# Mutating a nanobody against an acyl-CoA-binding protein

The target is the acyl-CoA-binding protein of Solimonas sp. K1W22B-7. The site is a largely helical surface where arginines and histidines mix with hydrophobic side chains.

Target sequence: MRTPPLFLLALMSDLKQIFEAAMSRLRLTGSRSAITQEQALRLHALHLQALHGDAASQRMTFADLDERSRHEAWIRLRGMSRDDAMRRYIAEVEDIFALQRRA

Starting nanobody: QVQLQESGGGLVAAGGSLRLSCAASGNTLSIYAYGWYRQAPGKERELVASIADGEPPKYADSVKGRFTISRDNAKNTVYLAMASLKPEDTAVYYCAATSNWWGEGFRPGELDYQYWGQGTQVTVSS

Structure prediction before any mutation:
């Protein structure tokens, strides 16, 4: 019988590394032009949620419409834990590369 | 898993020059962008200069023509050359880096930087 603490500890110690590896994979493998704008907004929002938690509720001025869109996407994730944001980010990156293999 | 260490800060007279260095270690090949930020007492942290793959360097208006960001990939080091220093440049200067990249048209904002150094103090006396 596997002890849950050892198994859970191994999974917990890997999550941050897997999250950082997913970011590096996206950066290094040249998926630059293959990401849709919608995927980019989701990934960016998940990254901010993973790094900072919930967005501040009083953001009143933005440099441009793209900054506003990124902030609004982050706000929609309020309440999501940092760990859940990392897991969803990893899943999104895996889906992107799975689709690219079929293309 | 990138570590950043700033050096080169200090006390300098107005009109003088300093060069800050930021040594990066760890998974540095994945880094998309570096930035220099500064924070004066009682003020919010602000971008001074940034350098990213495939993009020209960017500068805050208050430092254009006086500061130059550059990098040496062989040494994994980013520099901020500061000339014609003013008392208003007095601040703690922070090196920041990110591998966060979302394709053409996205530029890292302060919140996108995932790695930060501890800061180096620059004090410009009048």
């Amino acid at each position: 019988m596997r002890t849950p603490p050892l198994f859970l500890l191994a999974l917990m110690s890997d999550l941050k590394q897997i999250f950082e590896a997913a970011m590096s994979r996206l950066r290094l493998t040249g998926s630059r032009s293959a990401i849709t704008q919608e995927q980019a907004l989701r990934l960016h929002a998940l990254h901010l949620q993973a790094l900072h938690g919930d967005a501040a509720s009083q953001r009143m001025t933005f440099a441009d419409l793209d900054e506003r869109s990124r902030h609004e996407a982050w706000i929609r994730l309020r309440g999501m834990s940092r760990d859940d944001a990392m897991r969803r980010y990893i899943a999104e990156v895996e889906d992107i590369f799975a689709l690219q293999r079929r293309a | 898993q990138v570590q950043l260490q700033e050096s080169g800060g200090g006390l300098v007279a107005a009109g003088g020059s300093l060069r800050l260095s930021c040594a990066a270690s760890g998974n540095t090949l994945s880094i998309y962008a570096y930035g220099w930020y500064r924070q004066a007492p009682g003020k919010e942290r602000e971008l001074v200069a940034s350098i990213a793959d495939g993009e020209p360097p960017k500068y805050a208006d208050s430092v254009k023509g006086r500061f130059t960001i550059s990098r040496d990939n062989a040494k994994n080091t980013v520099y901020l050359a500061m000339a014609s220093l003013k008392p208003e440049d007095t601040a703690v200067y922070y090196c920041a880096a990110t591998s966060n990249w979302w394709g053409e048209g996205f530029r890292p904002g302060e919140l996108d930087y995932q790695y930060w150094g501890q800061g180096t103090q620059v004090t410009v006396s009048s």

Every structure and outcome here is computed, and none has been measured in a lab. Numbering runs sequentially along each chain, without an antibody scheme. Each candidate mutates the running best, initially the starting nanobody, and is compared with it. CDR1, CDR2 and CDR3 are the nanobody's binding loops.

## N100L

Q: In CDR3, N100 rests against target H47 and hydrogen-bonds to it. Does N100L compromise predicted binding?

A: Yes, it does, and the mutation is dropped. The nanobody can no longer be placed reliably, perhaps because leucine brings bulk to a tight spot without the hydrogen bond.

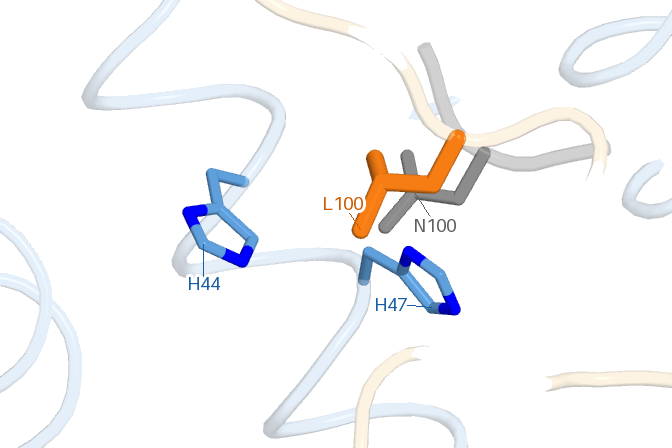
N100L near target H44 and H47, with the old side chain gray, the new one orange and target residues blue. These views use one predicted model apiece and draw its polar contacts as dashes; the text counts only contacts that most of the models share.

## F106Y

Q: F106 in CDR3 leans on target R70. Could F106Y cost the binder some of its modelled grip?

A: No, the predicted grip stays about the same, so F106 remains. Tyrosine keeps the contact and adds a hydrogen bond to target H44, which may only repay the cost of taking its hydroxyl out of water.

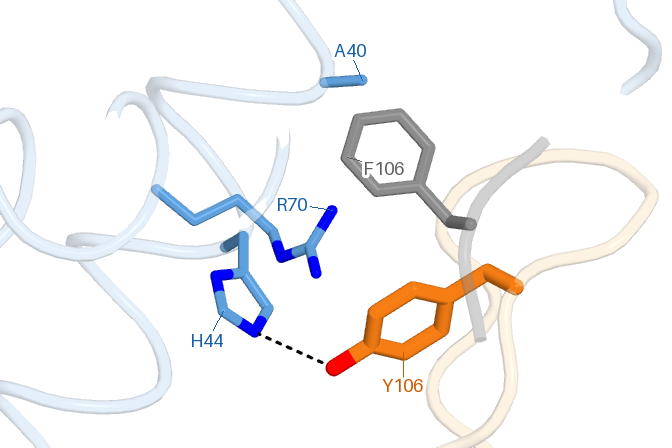
F106Y with target A40, H44 and R70.

## W101Y and W102F

Q: In CDR3, W101 touches target R27, S31 and R32, while W102 meets target A40 and H44. Before I order W101Y with W102F, do they hurt predicted binding?

A: No, they are essentially neutral, and the running best stands. Y101 touches target R27, G30 and S31. F102 adds target L43, H47 and Y89, and binder F106 picks up target H44. These gains may just offset the lost tryptophan surface.

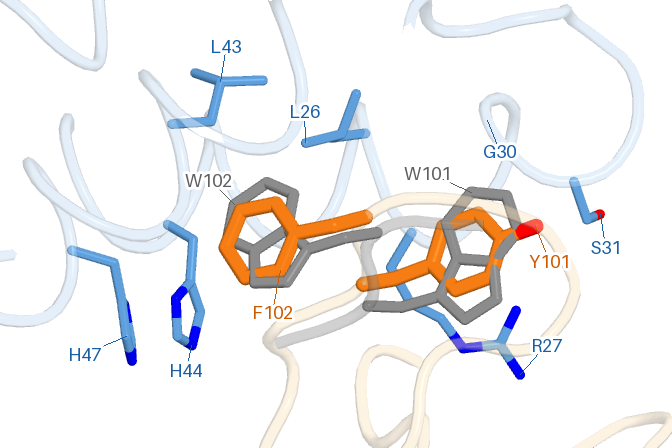
W101Y and W102F with target residues including R27, S31, L43, H44 and H47.

## Y32F and L111I

Q: Y32 in CDR1 lies against target R27. L111 in CDR3 contacts target H52 and W74, its backbone hydrogen-bonding to that histidine. Do Y32F and L111I compromise predicted binding?

A: Yes, severely, and neither is kept. No dependable arrangement emerges. The missing hydroxyl or isoleucine's branch near the backbone could be responsible.

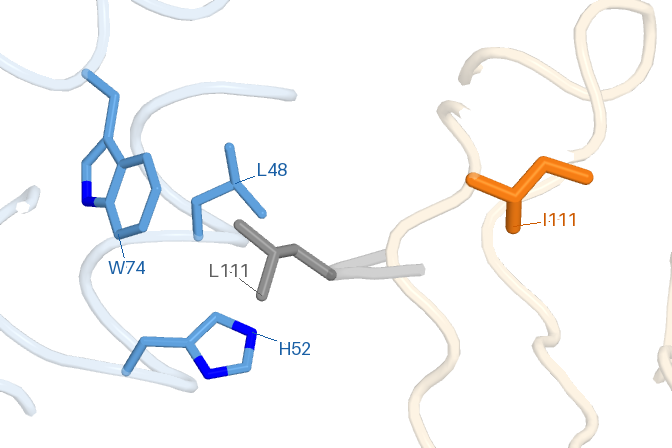
L111I laid onto the earlier design's pose, with target L48, H52 and W74.

## N100G

Q: Could N100G, removing the CDR3 side chain that touches and hydrogen-bonds to target H47, loosen the modelled grip?

A: No, the predicted grip tightens, making this the running best. G100 only grazes target M23. Binder L29 gains a backbone hydrogen bond to target R27 and binder F106 reaches target H44, though binder S30 loses its hydrogen bond to target S24. Given leucine's result, the loop probably benefits from room or flexibility here.

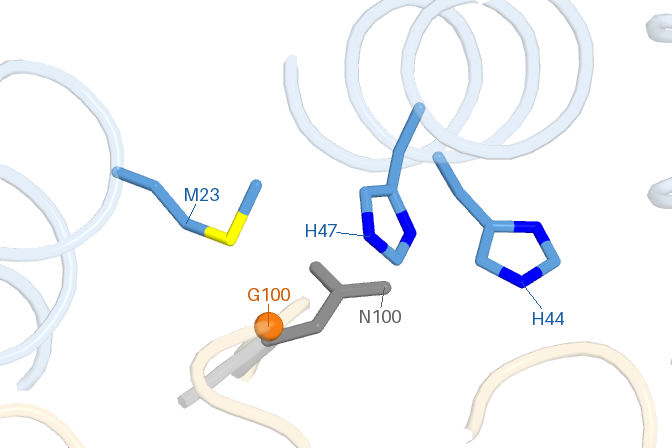
N100G with target M23, H44 and H47.

## S30F and S99R

Q: S30 in CDR1 touches target S24 and makes a backbone hydrogen bond to target R27. S99 in CDR3 meets target M23. Before S30F and S99R go on the order sheet, do they hurt?

A: Yes, predicted binding suffers badly, so both serines stay. The binder's placement becomes uncertain, possibly because one or both larger side chains crowd the target helix.

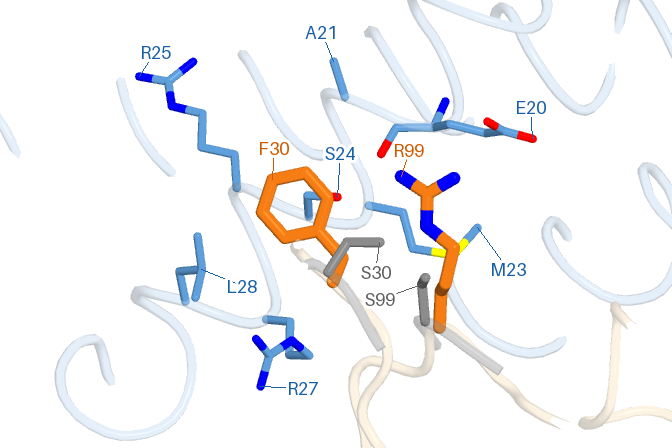
S30F and S99R laid onto the earlier design's pose, near target M23, S24, R27 and L28.

## W101Y and W102F alongside G100

Q: In CDR3, W101 now touches target R27, G30 and S31, and W102 meets target L43, H44 and H47. Do W101Y and W102F compromise predicted binding here?

A: They don't; they are predicted to strengthen it and join the running best. Y101 keeps target R27, and F102 adds target Y89. Binder S30 regains its bond to target S24, binder D53 settles against target R27, and binder D112 gains a backbone hydrogen bond to target H47. The binder's L29 bond disappears, as does its F106 contact with target R70.

The same pair is neutral alongside N100, suggesting that glycine lets the loop exploit the smaller rings.

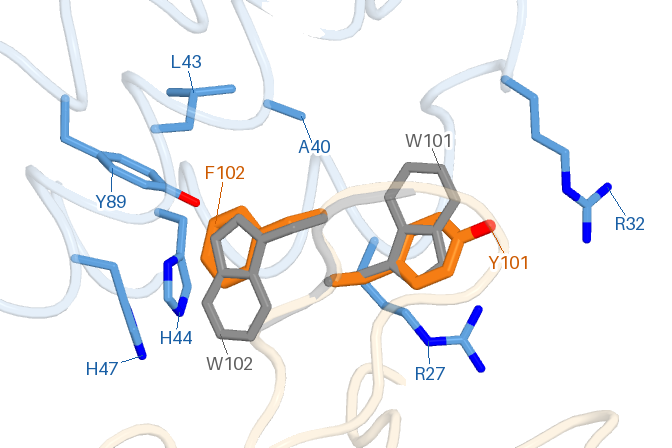
W101Y and W102F with target residues including R27, L43, H44, H47 and Y89.

## D112I

Q: D112 in CDR3 hydrogen-bonds to target H44 and has a backbone bond to target H47. Could D112I cost some grip?

A: Yes, the predicted grip loosens sharply, and aspartate stays. With no trustworthy placement, the likeliest explanation is that a hydrophobic side chain cannot replace a hydrogen-bond acceptor beside these histidines.

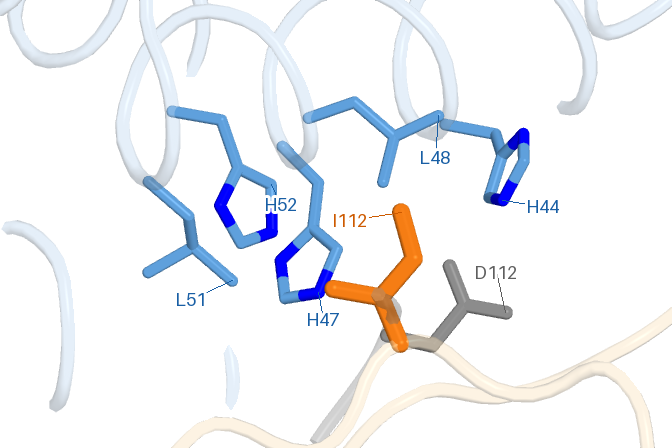
D112I laid onto the earlier design's pose, near target H44, H47 and L48.

## P56S and E104P

Q: P56 in CDR2 has no persistent target contact, while E104 in CDR3 lies against target R32 in a salt bridge. Before I order P56S with E104P, do they hurt?

A: No, predicted binding is essentially unchanged, and the running best stands. Neither new residue engages the target consistently. The lost salt bridge may be worth little, as is common when water competes for the charges.

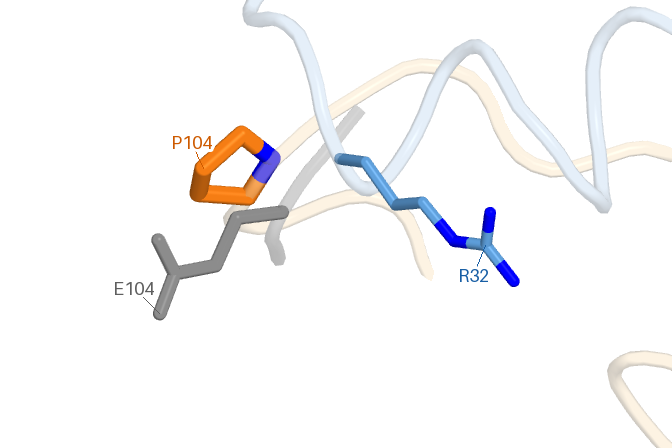
E104P with target R32.

## F106S and Y115K

Q: In CDR3, F106 contacts target H44 and Y115 contacts target E20. Do F106S and Y115K compromise predicted binding?

A: Yes, heavily, and both are dropped. The complex has no reliable geometry. Lysine could in principle pair with glutamate, but losing one or both aromatic surfaces probably matters more.

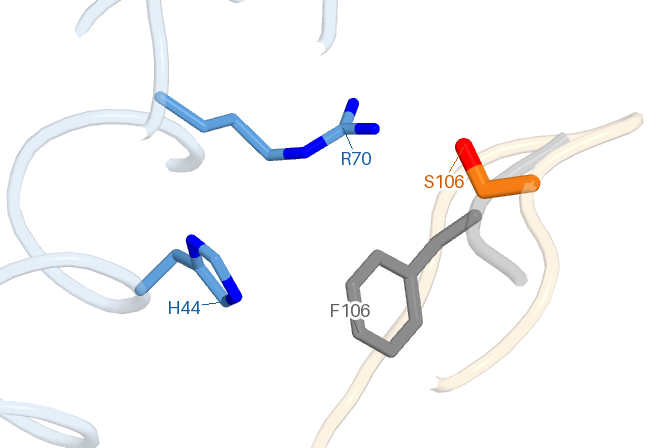
F106S laid onto the earlier design's pose, with target H44 and R70.

## Y101G and E104L

Q: In CDR3, Y101 rests on target R27 and E104 pairs with target R32. Could Y101G and E104L weaken the grip?

A: Yes, the modelled grip is far weaker, so neither carries forward. G101 just brushes target H44, L104 meets target A40, H44 and R70, and binder F102 reaches target L26. Binder S99 leaves target M23, and binder D112 loses its backbone bond. The loop seems to shift into a poorer fit, though either mutation could drive that.

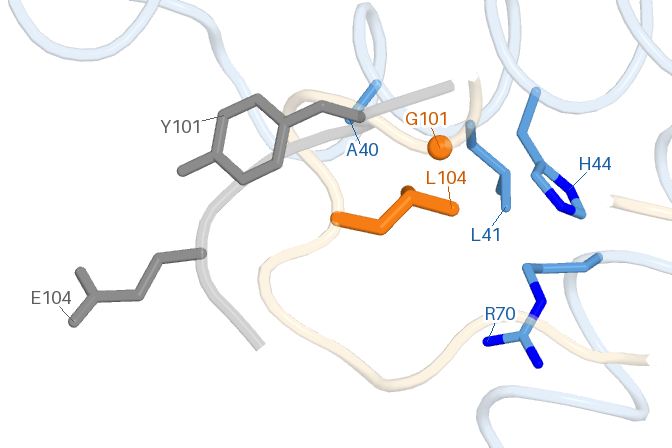
Y101G and E104L, with the old binder laid onto the new pose, near target A40, L41, H44 and R70.

## Y32F and F102L

Q: Y32 in CDR1 touches target R27, and F102 in CDR3 nestles among target L43, H44, H47 and Y89. Before I order Y32F with F102L, do they hurt?

A: Yes, predicted binding suffers greatly, and the pair is discarded. F32 still meets target R27, but L102 retains only target H44. Binder D53 stops pressing against target R27, and the binder's D112 backbone bond goes while its L29 bond returns. Leucine probably underfills the pocket, although Y32F may contribute.

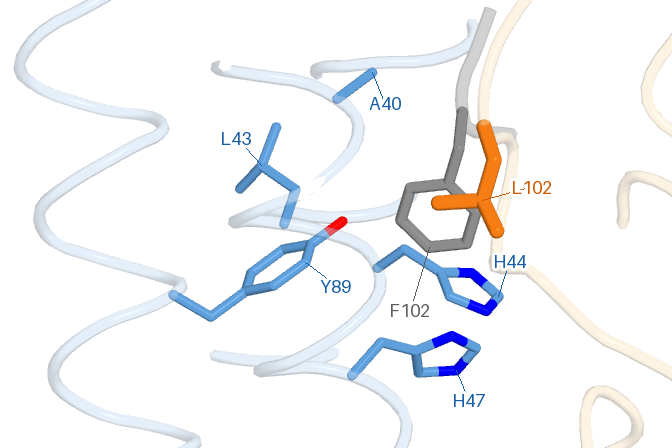
F102L with target A40, L43, H44, H47 and Y89.

## S30Y and L111G

Q: S30 in CDR1 hydrogen-bonds to target S24 and touches target L28, while L111 in CDR3 sits against target H52 and W74. Do S30Y and L111G compromise predicted binding?

A: Yes, drastically, and the running best stands. The new contacts cannot be established. Crowding by tyrosine and the loss of leucine's hydrophobic surface are both plausible causes.

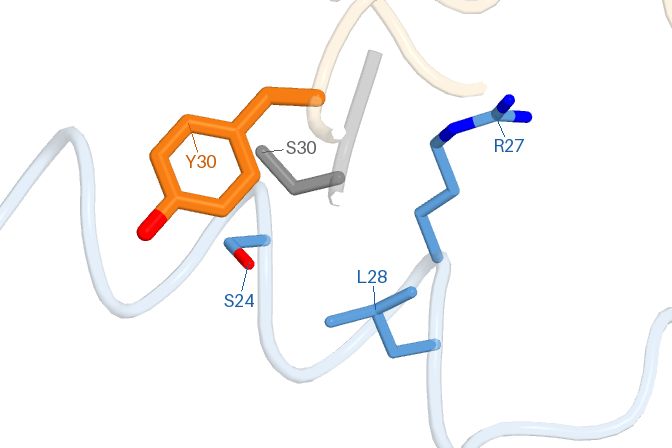
S30Y with target S24, R27 and L28.

## Y101G

Q: Could Y101G alone, removing the CDR3 ring that lies on target R27, cost some grip?

A: Yes, the predicted grip loosens greatly, so tyrosine stays. G101 makes a backbone hydrogen bond to target Y89, but binder F102 loses that partner, and the binder's S99 contact and D112 backbone bond vanish. Binder Y32 and E104 reach target R32 and S33 respectively, while binder R71 approaches the like-charged target R27. Consecutive glycines may leave the loop too loose to hold its position.

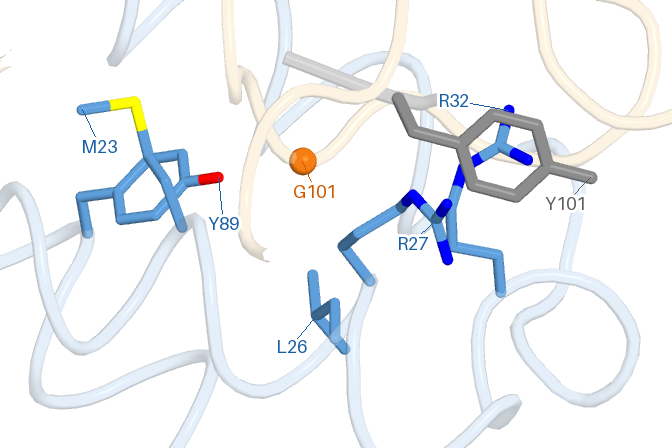
Y101G with target M23, L26, R27, R32 and Y89.

## Y101T and L111I

Q: In CDR3, Y101 contacts target R27, and L111 contacts target H52 and W74. Before Y101T and L111I go on the order sheet, do they hurt?

A: Yes, predicted binding falls steeply, and both are dropped. No convincing complex emerges. Both replacements branch next to the backbone, which might distort the loop. L111I also appears in an earlier large loss, making it a suspect without isolating it.

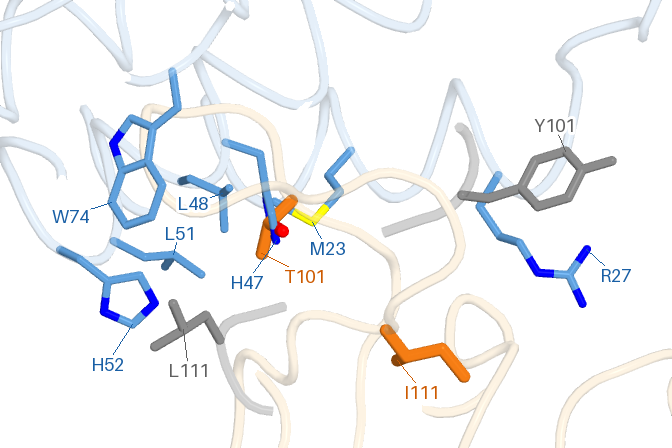
Y101T and L111I laid onto the earlier design's pose, near target R27, H52 and W74.

## D112L

Q: D112 links CDR3 to target H44 and H47 through hydrogen bonds. Does D112L compromise predicted binding?

A: Yes, severely, and D112 remains. The binder's position is unresolved. Leucine and isoleucine branch differently yet fare alike, which points toward the missing carboxylate.

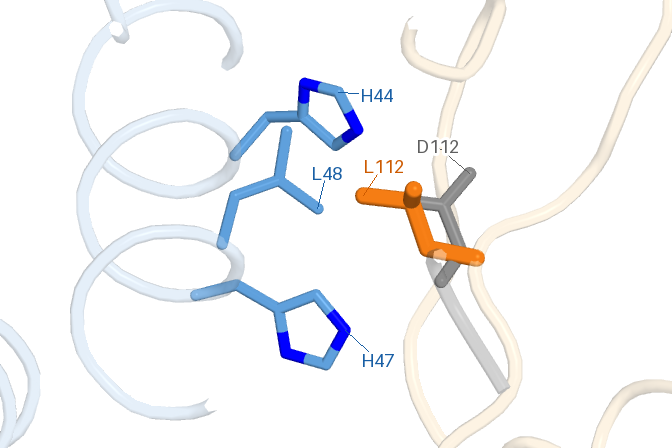
D112L laid onto the earlier design's pose, with target H44, H47 and L48.

## Y32I

Q: Y32 in CDR1 lies against target R27. Could Y32I cost the binder some grip?

A: Yes, the computed grip loosens, and tyrosine stays. I32 still touches the arginine. Binder Y101 gains target L26 and I35, and binder F106 regains target R70, but binder S99 and F102 lose target M23 and Y89 respectively. A flat ring probably suits arginine's planar, charged end better.

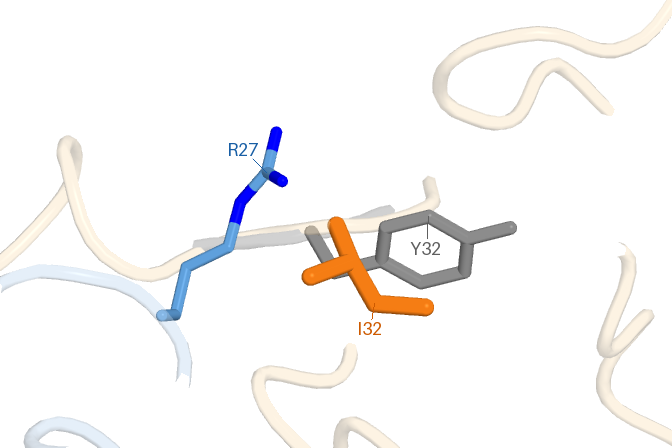
Y32I with target R27.

## E55Q and F102Y

Q: E55 in CDR2 makes no lasting target contact, while F102 in CDR3 sits among target L43, H44, H47 and Y89. Before I order E55Q with F102Y, do they hurt?

A: No, they actually help predicted binding, and both enter the running best. Y102 keeps those neighbors and adds hydrogen bonds to target H47 and Y89, although binder Y101 leaves target R27. The new hydroxyl is the likely explanation, but its effect is not separated from E55Q.

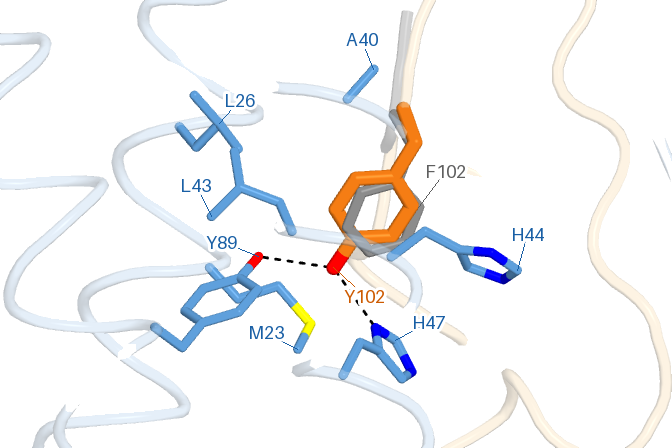
F102Y with target residues including L43, H44, H47 and Y89.

## The final design

That last candidate is the best overall. It carries E55Q, N100G, W101Y and W102Y, has a confidently modelled interface, and is predicted to bind far better than the start.

Final nanobody: QVQLQESGGGLVAAGGSLRLSCAASGNTLSIYAYGWYRQAPGKERELVASIADGQPPKYADSVKGRFTISRDNAKNTVYLAMASLKPEDTAVYYCAATSGYYGEGFRPGELDYQYWGQGTQVTVSS

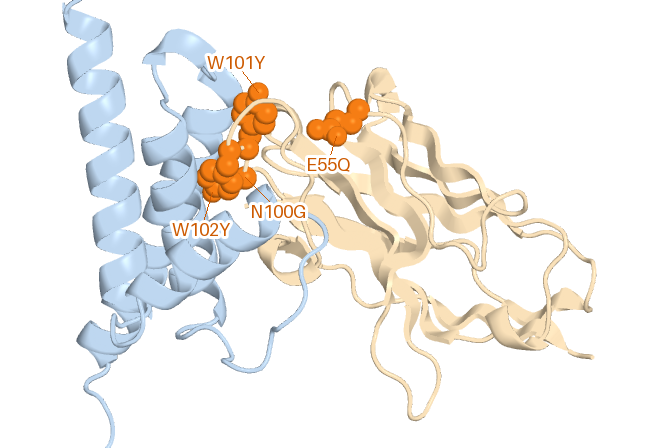
The final complex, with the target pale blue, the binder pale orange and side chains that differ from the start as orange spheres.

## What this target wants

The predictions favor an interface built mainly on CDR3. Binder position 102 suits an aromatic ring among target L43, H44, H47 and Y89, apparently best as a hydrogen-bonding tyrosine. Aspartate is favored at binder position 112, beside the target histidines, and glycine at 100. Binder Y101 may matter chiefly for loop shape, since it ends without a steady contact.

Around that core, the predictions favor keeping binder Y32 and the D53 salt bridge at target R27. Paired mutations suggest, less firmly, keeping the binder's small S30 and S99, aromatic F106 and Y115, and L111 against target H52 and W74. The binder's E104 salt bridge looks dispensable.

The clearest things to avoid in the binder are leucine at 100, glycine at 101, isoleucine at 32 and aliphatic side chains at 112.